A binder for this site on the flagellar protein FlbD, from Eubacteriales, faces a mixed chemical problem. Leucine, isoleucine and proline offer small nonpolar patches, but they lie among carboxylates, threonine hydroxyls and an arginine. Covering those patches means displacing water from their polar neighbours, which then need new partners.

The target sequence: MIFLTKLDGKEFLLNELMIESVTETPDTVITLSNGHTYIVRESMKELQNKILEYNRRRRRFGRKAAADGQEPLT

The starting binder, an antibody Fv: VH: QVQLVQSGAEMKKPGSSVKVSCKASGGTFRLSRIDWVRQAPGQGLEWMGGIYINYGYTKYAEKFQGRLTITADRATNTAYMELSSLRFEDTAIYYCARLLIIDNIPIHFDYWGQGTLVTVSS VL: DIVMTQSPLSLPVTPGEPASISCRSNQSPDIINGNTYLNWYLQRPGQSPQVLIYFVSNRAPGVPDRFSGSGSGTDFTLKISRVEAEDVGVYYCMQAIPGQYTFGPGTKVDIK

In silico complex, binder last:
């Protein structure tokens, strides 16, 4: 899950696995696979970076567990 | 009925700044988004940027980044644009327009102001 | 580096005859929630622009059905099935691409 910012400046958590598409027209509009849409203050690049950083943290946990000779936590 | 009323014509010298107002009336939506579009004499339309009046959140075309400032007064439902370091090629009619947004999806510019002529000359 | 073109740039017409305006770009418009963001605006002489068509083919409220839009990819067309005197003006296509709106150069429609 990643933190995003609504137009009013309030943060919320989004399940990034639900993201179907993102456009900047010129506002960042997120379309979810369930058909819901959000306008967020983050740019597409900022959103991409948040997803990459979240995935990097998950891989670090999985890599550490594998390096210790144990199964990754799930 | 939604109506956009702009401030009057401006005569400016190169290197100065101009500030144009756009007052929205006759309807209010939570996502009141006002954009600025200019048209040089005998030329086409050029999108400059926009603002959500109620949130003060702005977007700018890359060409105008650094010279254009868009602001809003929520209490009067008025958007402003200020263009600095004016050049002769900034002579244009400056329009404000409302971006229609339905279910968080931008659709089109459904209401336009009357335009404000800004002339940049020595 | 976005290049939008319209063809023709000037279109003299006879009332009652059809007219066709082409819009092309070197980059396709954004697709938002399944809709291709390509719109058409008319600016009549001395007036502010007004929307005719949005998302390629949808007529805005109050727009007569003699106006229709079509196209895909980077090529789009506005058609007027029977030109009327009130259709005089400049027609602009407009697209959304990441981070901006871009207008075509316009097609001036005049009566012959």
């Amino acid at each position: 899950m990643i933190f995003l910012t609504k137009l009013d400046g309030k943060e919320f958590l989004l399940n990034e696995l639900m993201i179907e598409s993102v456009t900047e027209t010129p506002d960042t509009v997120i379309t979810l696979s369930n058909g819901h849409t959000y306008i967020v203050r983050e740019s597409m690049k900022e959103l991409q970076n948040k997803i990459l950083e979240y995935n990097r943290r998950r891989r670090r946990f999985g890599r550490k567990a594998a390096a210790d000779g144990q199964e990754p936590l799930t | 009925q939604v109506q956009l009323v702009q401030s009057g014509a401006e005569m400016k010298k190169p290197g100065s700044s101009v500030k144009v107002s756009c007052k929205a009336s006759g309807g209010t939506f939570r996502l009141s988004r006002i954009d600025w579009v200019r048209q040089a004499p005998g030329q086409g339309l050029e999108w400059m940027g926009g603002i959500y009046i109620n949130y003060g959140y702005t977007k700018y075309a890359e060409k105008f980044q650094g010279r254009l400032t868009i602001t809003a007064d929520r209490a009067t439902n008025t958007a402003y644009m200020e263009l600095s370091s004016l050049r002769f090629e900034d002579t244009a009619i400056y329009y404000c327009a409302r971006l229609l947004i339905i279910d968080n999806i931008p659709i089109h510019f459904d209401y336009w102001g009357q335009g404000t002529l800004v002339t940049v000359s020595s | 580096d976005i290049v939008m073109t319209q063809s023709p740039l000037s279109l003299p017409v006879t009332p009652g005859e059809p007219a066709s305006i082409s819009c092309r770009s070197n980059q396709s418009p954004d697709i938002i929630n399944g809709n291709t963001y390509l719109n058409w605006y008319l600016q009549r002489p001395g007036q502010s622009p007004q929307v005719l068509i949005y998302f390629v083919s949808n007529r805005a409220p109050g727009v007569p059905d003699r106006f229709s839009g079509s196209g895909s990819g980077t090529d789009f067309t506005l058609k007027i099935s029977r030109v009327e005197a009130e259709d005089v003006g400049v027609y602009y296509c407009m697209q959304a691409i990441p981070g901006q709106y871009t207008f075509g150069p316009g097609t001036k429609v005049d009566i012959k």

All structures and outcomes here come from computation, not from measurement. Numbering is sequential along each chain. Binder residues are marked heavy or light, and all others belong to the target. Each round alters the best design so far, called the parent.

At the start, heavy Arg33 and Lys59 form salt bridges with target Asp27 and Glu24, respectively. Tyrosines of CDR-H2 gather around target Leu7, CDR-H3 meets target Thr37 and Ile39, and the light chain lies along target Glu24 to Pro26.

## Round 1: heavy 33, 103 and 106

Heavy Arg33Ile + Asp103Phe + Pro106Glu replaces the partner of target Asp27, an aspartate whose backbone bonds to target Thr37, and a proline grazing target Thr25 and Val29. Given these substitutions, predicted binding drops sharply. The variant cannot be placed reliably. Losing the salt bridge while adding a carboxylate near an acidic loop is a plausible cause, though no substitution is isolated.

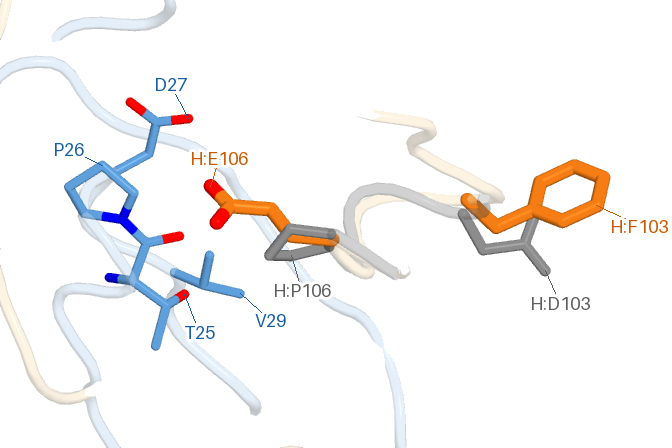
Heavy Pro106Glu + Asp103Phe is laid onto the parent's pose near target Thr25, Pro26, Asp27 and Val29, with old side chains gray, new ones orange and target residues blue. Dashes in these pictures mark polar contacts in a single prediction; the discussion ignores those that don't recur across predictions.

## Round 2: heavy 52

Heavy Tyr52Phe removes a hydroxyl that bonds to target Asp27, from a ring resting against that residue and target Leu7. The variant is predicted to bind more strongly than the parent, and replaces it. The ring keeps its packing, while the hydroxyl's bond disappears and heavy Lys59 loses its polar links to target Glu24 and Pro26. These losses do not explain the gain; perhaps the hydroxyl costs more to desolvate than its bond repays.

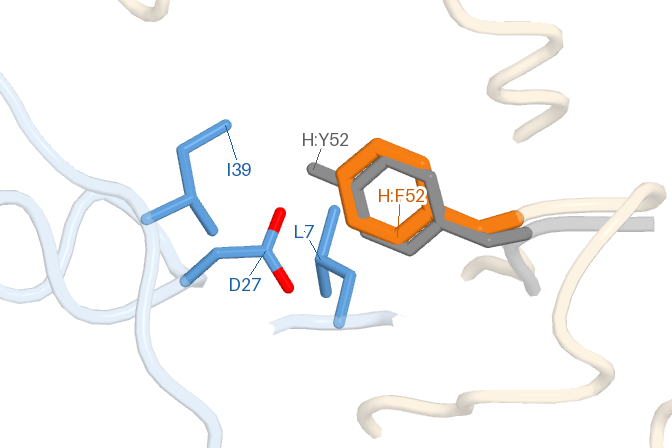
Heavy Tyr52Phe is shown with target Leu7, Asp27 and Ile39.

## Round 3: heavy 31, 55 and 57

In heavy Leu31Asn + Tyr55Asp + Tyr57Phe, the outgoing leucine brushes target Ile39. Both tyrosines cover target Leu7, the first also meeting Asp8 and the second bonding to the Arg41 backbone. Modelled affinity falls relative to the parent. The binder shifts, with heavy Asp55 forming a salt bridge to target Arg41 and heavy Phe57 lying against that arginine. In this setting, the new ion pair may not repay the packing given up.

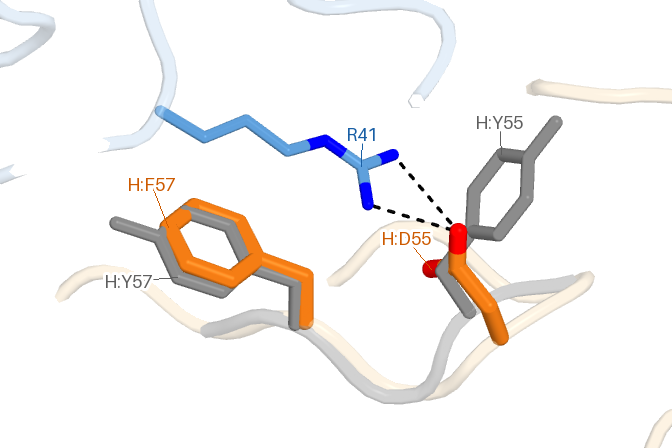
Heavy Tyr57Phe + Tyr55Asp appears beside target Arg41, with the parent laid onto the new pose.

## Round 4: heavy 31, 52 and 104

Heavy Leu31Asn + Phe52Trp + Asn104Gln changes the same leucine, the ring over target Leu7 and Asp27, and an asparagine bonded to the target Thr37 backbone. Computed binding drops. The tryptophan adds contact with target Ile39 and a hydrogen bond to Asp27, the glutamine bonds to the Ile39 backbone instead, and heavy Asn31 finds no lasting partner. Loosened contact around target Thr37 may outweigh these additions.

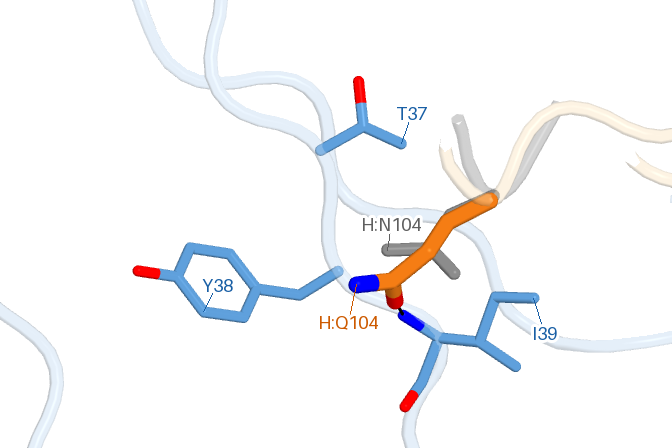
Heavy Asn104Gln is shown with target Thr37, Tyr38 and Ile39.

## Round 5: heavy 33 and 105, light 98

Heavy Arg33Ala + heavy Ile105Thr + light Pro98Lys alters residues that respectively pair with target Asp27, lean on Thr37 and skim Glu24. The variant is expected to bind far less strongly than the parent. No dependable arrangement emerges. As in round 1, suspicion falls on the missing arginine, although it is again replaced alongside other residues.

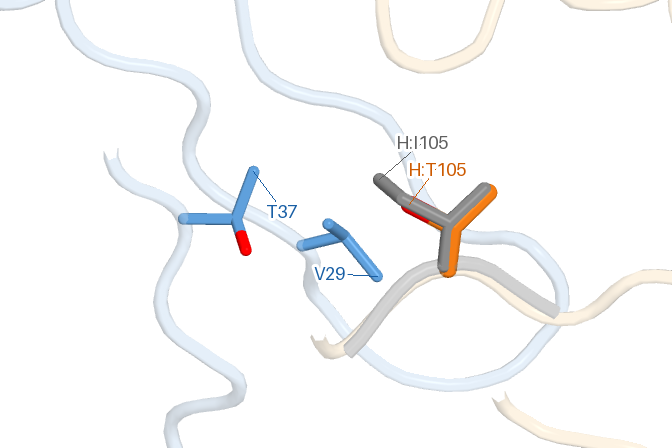
Heavy Ile105Thr is laid onto the parent's pose near target Val29 and Thr37.

## Round 6: heavy 55 and 57, light 97

Heavy Tyr55Asp + heavy Tyr57Phe + light Ile97Ala revisits the tyrosines over target Leu7 and shortens an isoleucine in faint contact with target Glu24. Predicted affinity rises greatly, and this variant becomes the parent.

The pose shifts, and the aspartate and phenylalanine again engage target Arg41. Light Ala97 only grazes target Glu24 to Pro26, but heavy Lys59 regains its salt bridge to target Glu24 and its bond to the Pro26 backbone. Since round 3 contains the same CDR-H2 pair, the smaller light-chain residue may be what lets this arrangement settle.

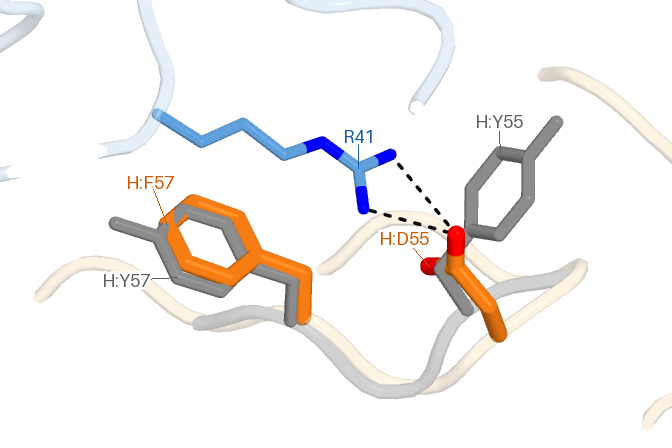
Heavy Tyr57Phe + Tyr55Asp is drawn with target Arg41, the parent superimposed on the new pose.

## Round 7: heavy 31

Heavy Leu31Asn alone replaces a leucine that now has no persistent target contact. Modelled binding stays about level, and the parent is retained. The asparagine is equally unengaged. This variant differs from that of round 3 only by light Ile97Ala, so the alanine appears to account for their very different fortunes.

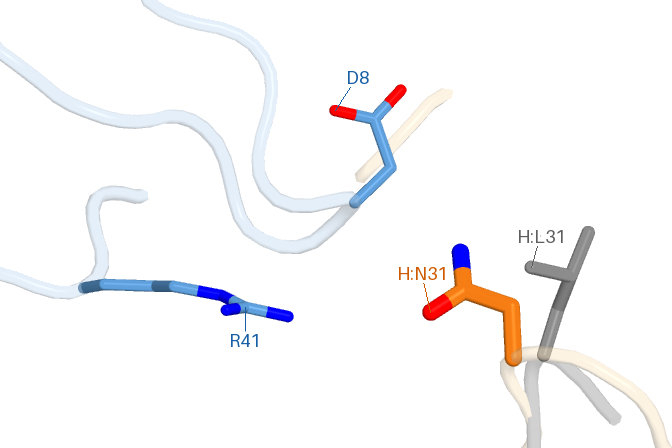
Heavy Leu31Asn is shown with target Asp8 and Arg41.

## Round 8: heavy 31 and 58, light 30

Heavy Leu31Asn + heavy Thr58Pro + light Asp30Pro changes two residues without steady partners and an aspartate hydrogen-bonded to target Thr23 and Thr25. The variant is computed to bind more strongly than the parent, and all three substitutions carry forward.

Heavy Asn31 now bonds to the target Asp8 backbone and, through its own backbone, to target Arg41. Light Pro30 rests on target Thr25, heavy Pro58 stays unengaged, and heavy Lys59 loses its salt bridge. Because the asparagine alone changes little, one or both prolines probably contribute, perhaps by restricting loop conformation.

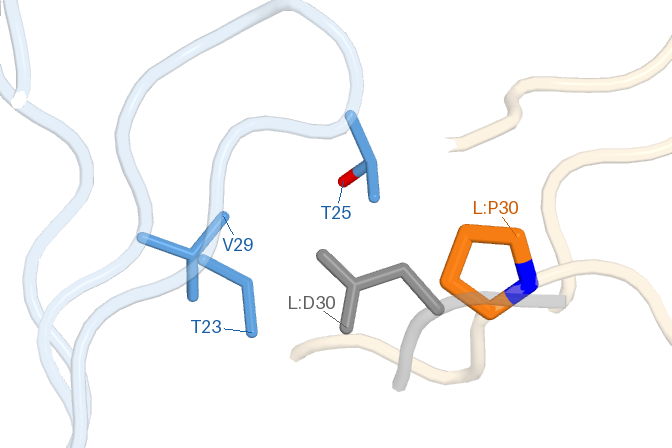
Light Asp30Pro is shown with target Thr23, Thr25 and Val29.

## Round 9: light 97

Light Ala97Gly deletes a methyl group at the fringe of target Glu24 to Pro26. Expected affinity stays roughly level, so the alanine remains. Glycine keeps the same glancing contacts; elsewhere, some packing on target Thr25 is lost and heavy Lys59 bonds to target Thr28. The methyl seems to contribute little on balance.

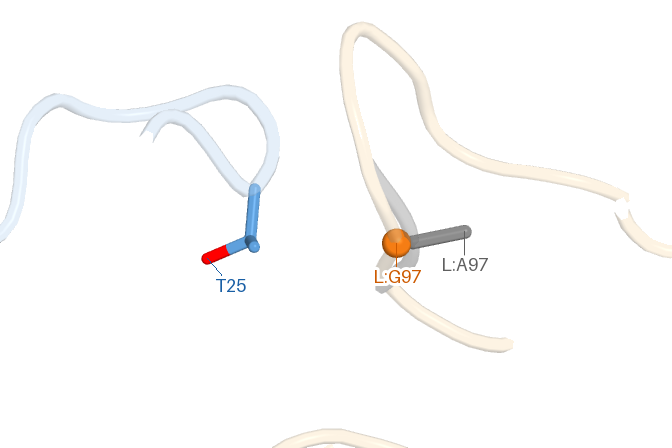
Light Ala97Gly appears beside target Thr25.

## Round 10: heavy 57

Heavy Phe57Tyr restores a hydroxyl to the ring lying across target Arg41, Glu42 and Glu46. Predicted binding is essentially unchanged, and the parent stands. The tyrosine preserves this packing and adds a hydrogen bond to target Thr5, which probably just replaces bonds to water.

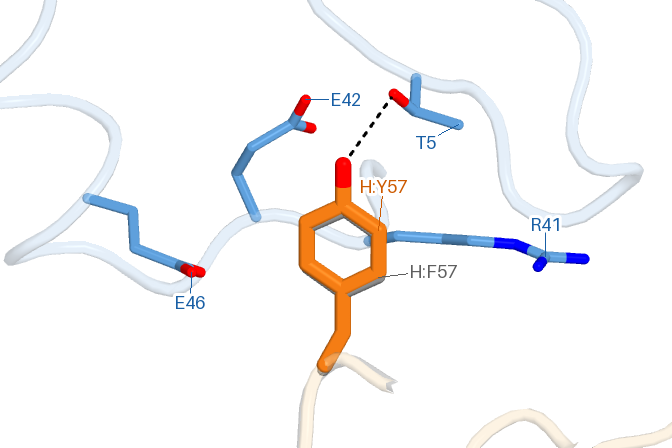
Heavy Phe57Tyr is shown with target Thr5, Arg41, Glu42 and Glu46.

## Round 11: light 30, 97 and 99

Light Pro30His + Ala97Tyr + Gly99Leu replaces the proline on target Thr25, the alanine near it, and a glycine bonded backbone to backbone with target Glu24. The variant is modelled to bind much less strongly than the parent. The backbone bond survives and the histidine gains a bond to target Thr25, although heavy Asn104 loses one to target Asp8. The contacts hardly explain so large a decline; crowding or backbone strain in CDR-L3 is possible.

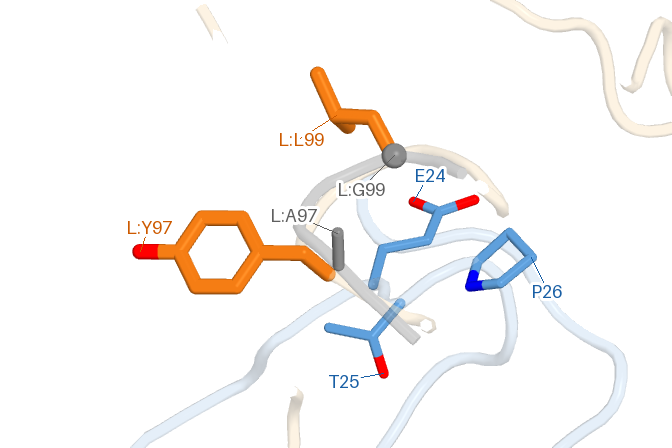
Light Gly99Leu + Ala97Tyr is shown with target Glu24, Thr25 and Pro26.

## Round 12: heavy 55, 59 and 106

Heavy Asp55Glu + Lys59Asn + Pro106Tyr alters the salt-bridge partner of target Arg41, the lysine holding target Pro26, and the proline against target Leu7 and Ile39. Computed affinity falls steeply. The complex is too uncertain for its contacts to be read. Changed reach of the polar side chains, or a large ring in the proline's place, could be responsible.

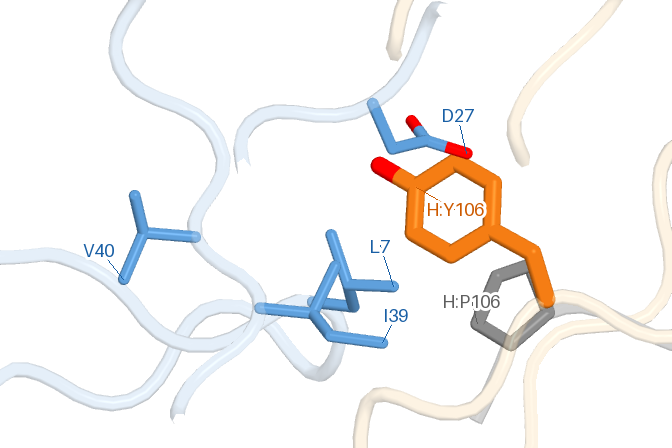
Heavy Pro106Tyr is laid onto the parent's pose near target Leu7, Asp27, Ile39 and Val40.

## Round 13: heavy 52, 57 and 101

Heavy Phe52Asp + Phe57Trp + Ile101Leu changes both rings touching target Arg41 and an isoleucine on target Leu7. Given these substitutions, expected binding drops markedly. The new aspartate pairs with target Arg41, the tryptophan bonds to that arginine's backbone, and the leucine still meets target Leu7. However, hydrogen bonds to target Pro26 and Asp27 vanish elsewhere. A carboxylate in place of a ring may also be costly to bury, especially when heavy Asp55 already offsets the arginine's charge.

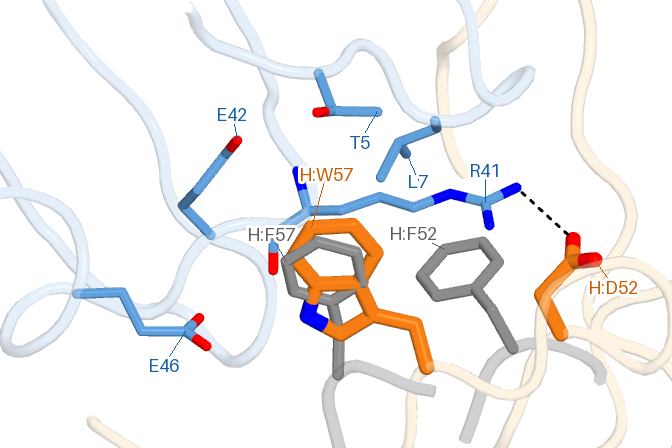
Heavy Phe57Trp + Phe52Asp is shown with target Thr5, Leu7, Arg41, Glu42 and Glu46.

## Round 14: valine at heavy 101

Heavy Ile101Val trims a carbon from the side chain touching target Leu7. The variant is predicted to bind about as strongly as the parent, which is kept. Valine maintains the contact, though heavy Asn104 loses a bond to target Asp8. The extra carbon appears dispensable.

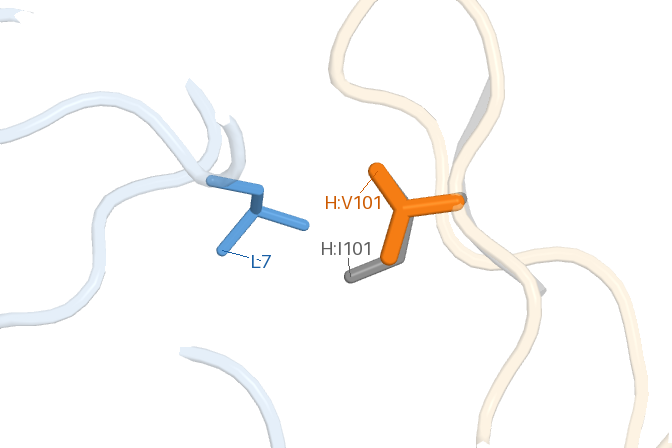
Heavy Ile101Val appears beside target Leu7.

## Round 15: leucine at heavy 101

Heavy Ile101Leu moves the branch point of that same side chain against target Leu7. Modelled affinity falls relative to the parent. Leucine still makes the contact, but light Tyr101 loses its bond to target Asp27, as in round 13. Since valine is tolerated, the position seems to prefer branching at the beta carbon, next to the backbone.

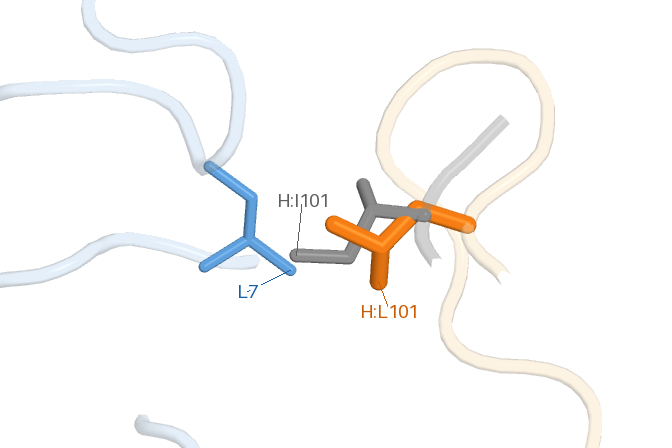
Heavy Ile101Leu appears beside target Leu7.

## Round 16: heavy 99

Heavy Leu99Gly removes a side chain that only just reaches target Asp27. Computed binding drops greatly. Glycine has no stable target contact, and packing is lost between heavy Lys59 and target Pro26, and between light Pro30 and Ala96 and target Thr25. The leucine probably supports the shape of the binding surface from within, which a flexible glycine cannot do.

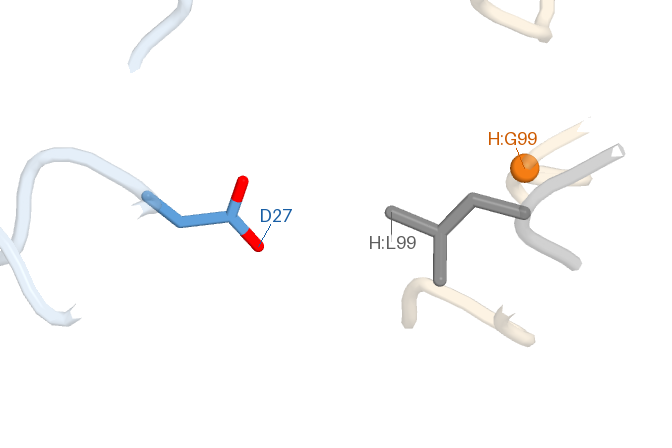
Heavy Leu99Gly is shown with target Asp27.

## Round 17: heavy 52 and 57, light 97

Heavy Phe52Tyr + heavy Phe57Tyr + light Ala97Ile restores starting residues at the rings on target Arg41 and at the alanine bordering target Glu24 to Pro26. The variant is expected to bind far less strongly than the parent. Those contacts persist and heavy Tyr52 bonds to target Asp27, while heavy Pro106 leaves target Ile39. Heavy Phe57Tyr is neutral alone, so the other two reversions are the likelier causes, in keeping with rounds 2 and 7.

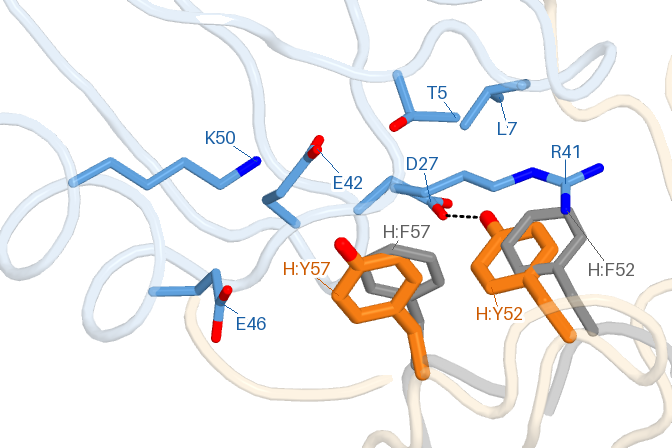
Heavy Phe57Tyr + Phe52Tyr is shown with target residues including Leu7, Asp27, Arg41, Glu42 and Glu46.

## The resulting design

The best design is that of round 8, with a confidently modelled interface and far stronger predicted binding than the start. It carries heavy Leu31Asn + Tyr52Phe + Tyr55Asp + Tyr57Phe + Thr58Pro and light Asp30Pro + Ile97Ala.

Its sequence: VH: QVQLVQSGAEMKKPGSSVKVSCKASGGTFRNSRIDWVRQAPGQGLEWMGGIFINDGFPKYAEKFQGRLTITADRATNTAYMELSSLRFEDTAIYYCARLLIIDNIPIHFDYWGQGTLVTVSS VL: DIVMTQSPLSLPVTPGEPASISCRSNQSPPIINGNTYLNWYLQRPGQSPQVLIYFVSNRAPGVPDRFSGSGSGTDFTLKISRVEAEDVGVYYCMQAAPGQYTFGPGTKVDIK

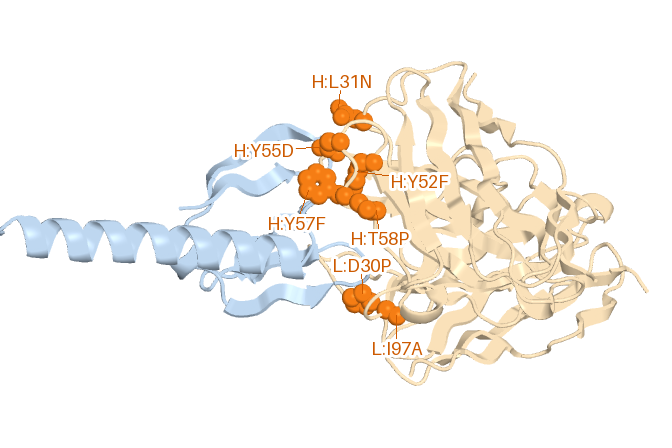
The whole complex shows the target in pale blue and the binder in pale orange, with side chains that differ from the start as orange spheres.

The predictions favor a countercharge for each of two target residues: heavy Arg33 for target Asp27, and heavy Asp55 for target Arg41. Around the target arginine they favor aromatic rings, with phenylalanine at heavy 52 and phenylalanine or tyrosine at heavy 57. Target Leu7 suits isoleucine or valine at heavy 101, accompanied by heavy Pro106, while heavy Asn31 and Asn104 bond to the target's neighbouring backbone. Along target Glu24 to Asp27, the favored design keeps heavy Trp47 and Lys59 and light Pro30, Gly99 and Tyr101, with a small residue at light 97.

The predictions disfavor leucine at heavy 101 and glycine in place of heavy Leu99. On the less certain evidence of combined substitutions, they also disfavor removing heavy Arg33, placing a carboxylate at heavy 52 and adding bulk to CDR-L3. An extra hydrogen bond is no assurance of a predicted gain here, whereas residues that scarcely meet the target can decide how well the rest fits.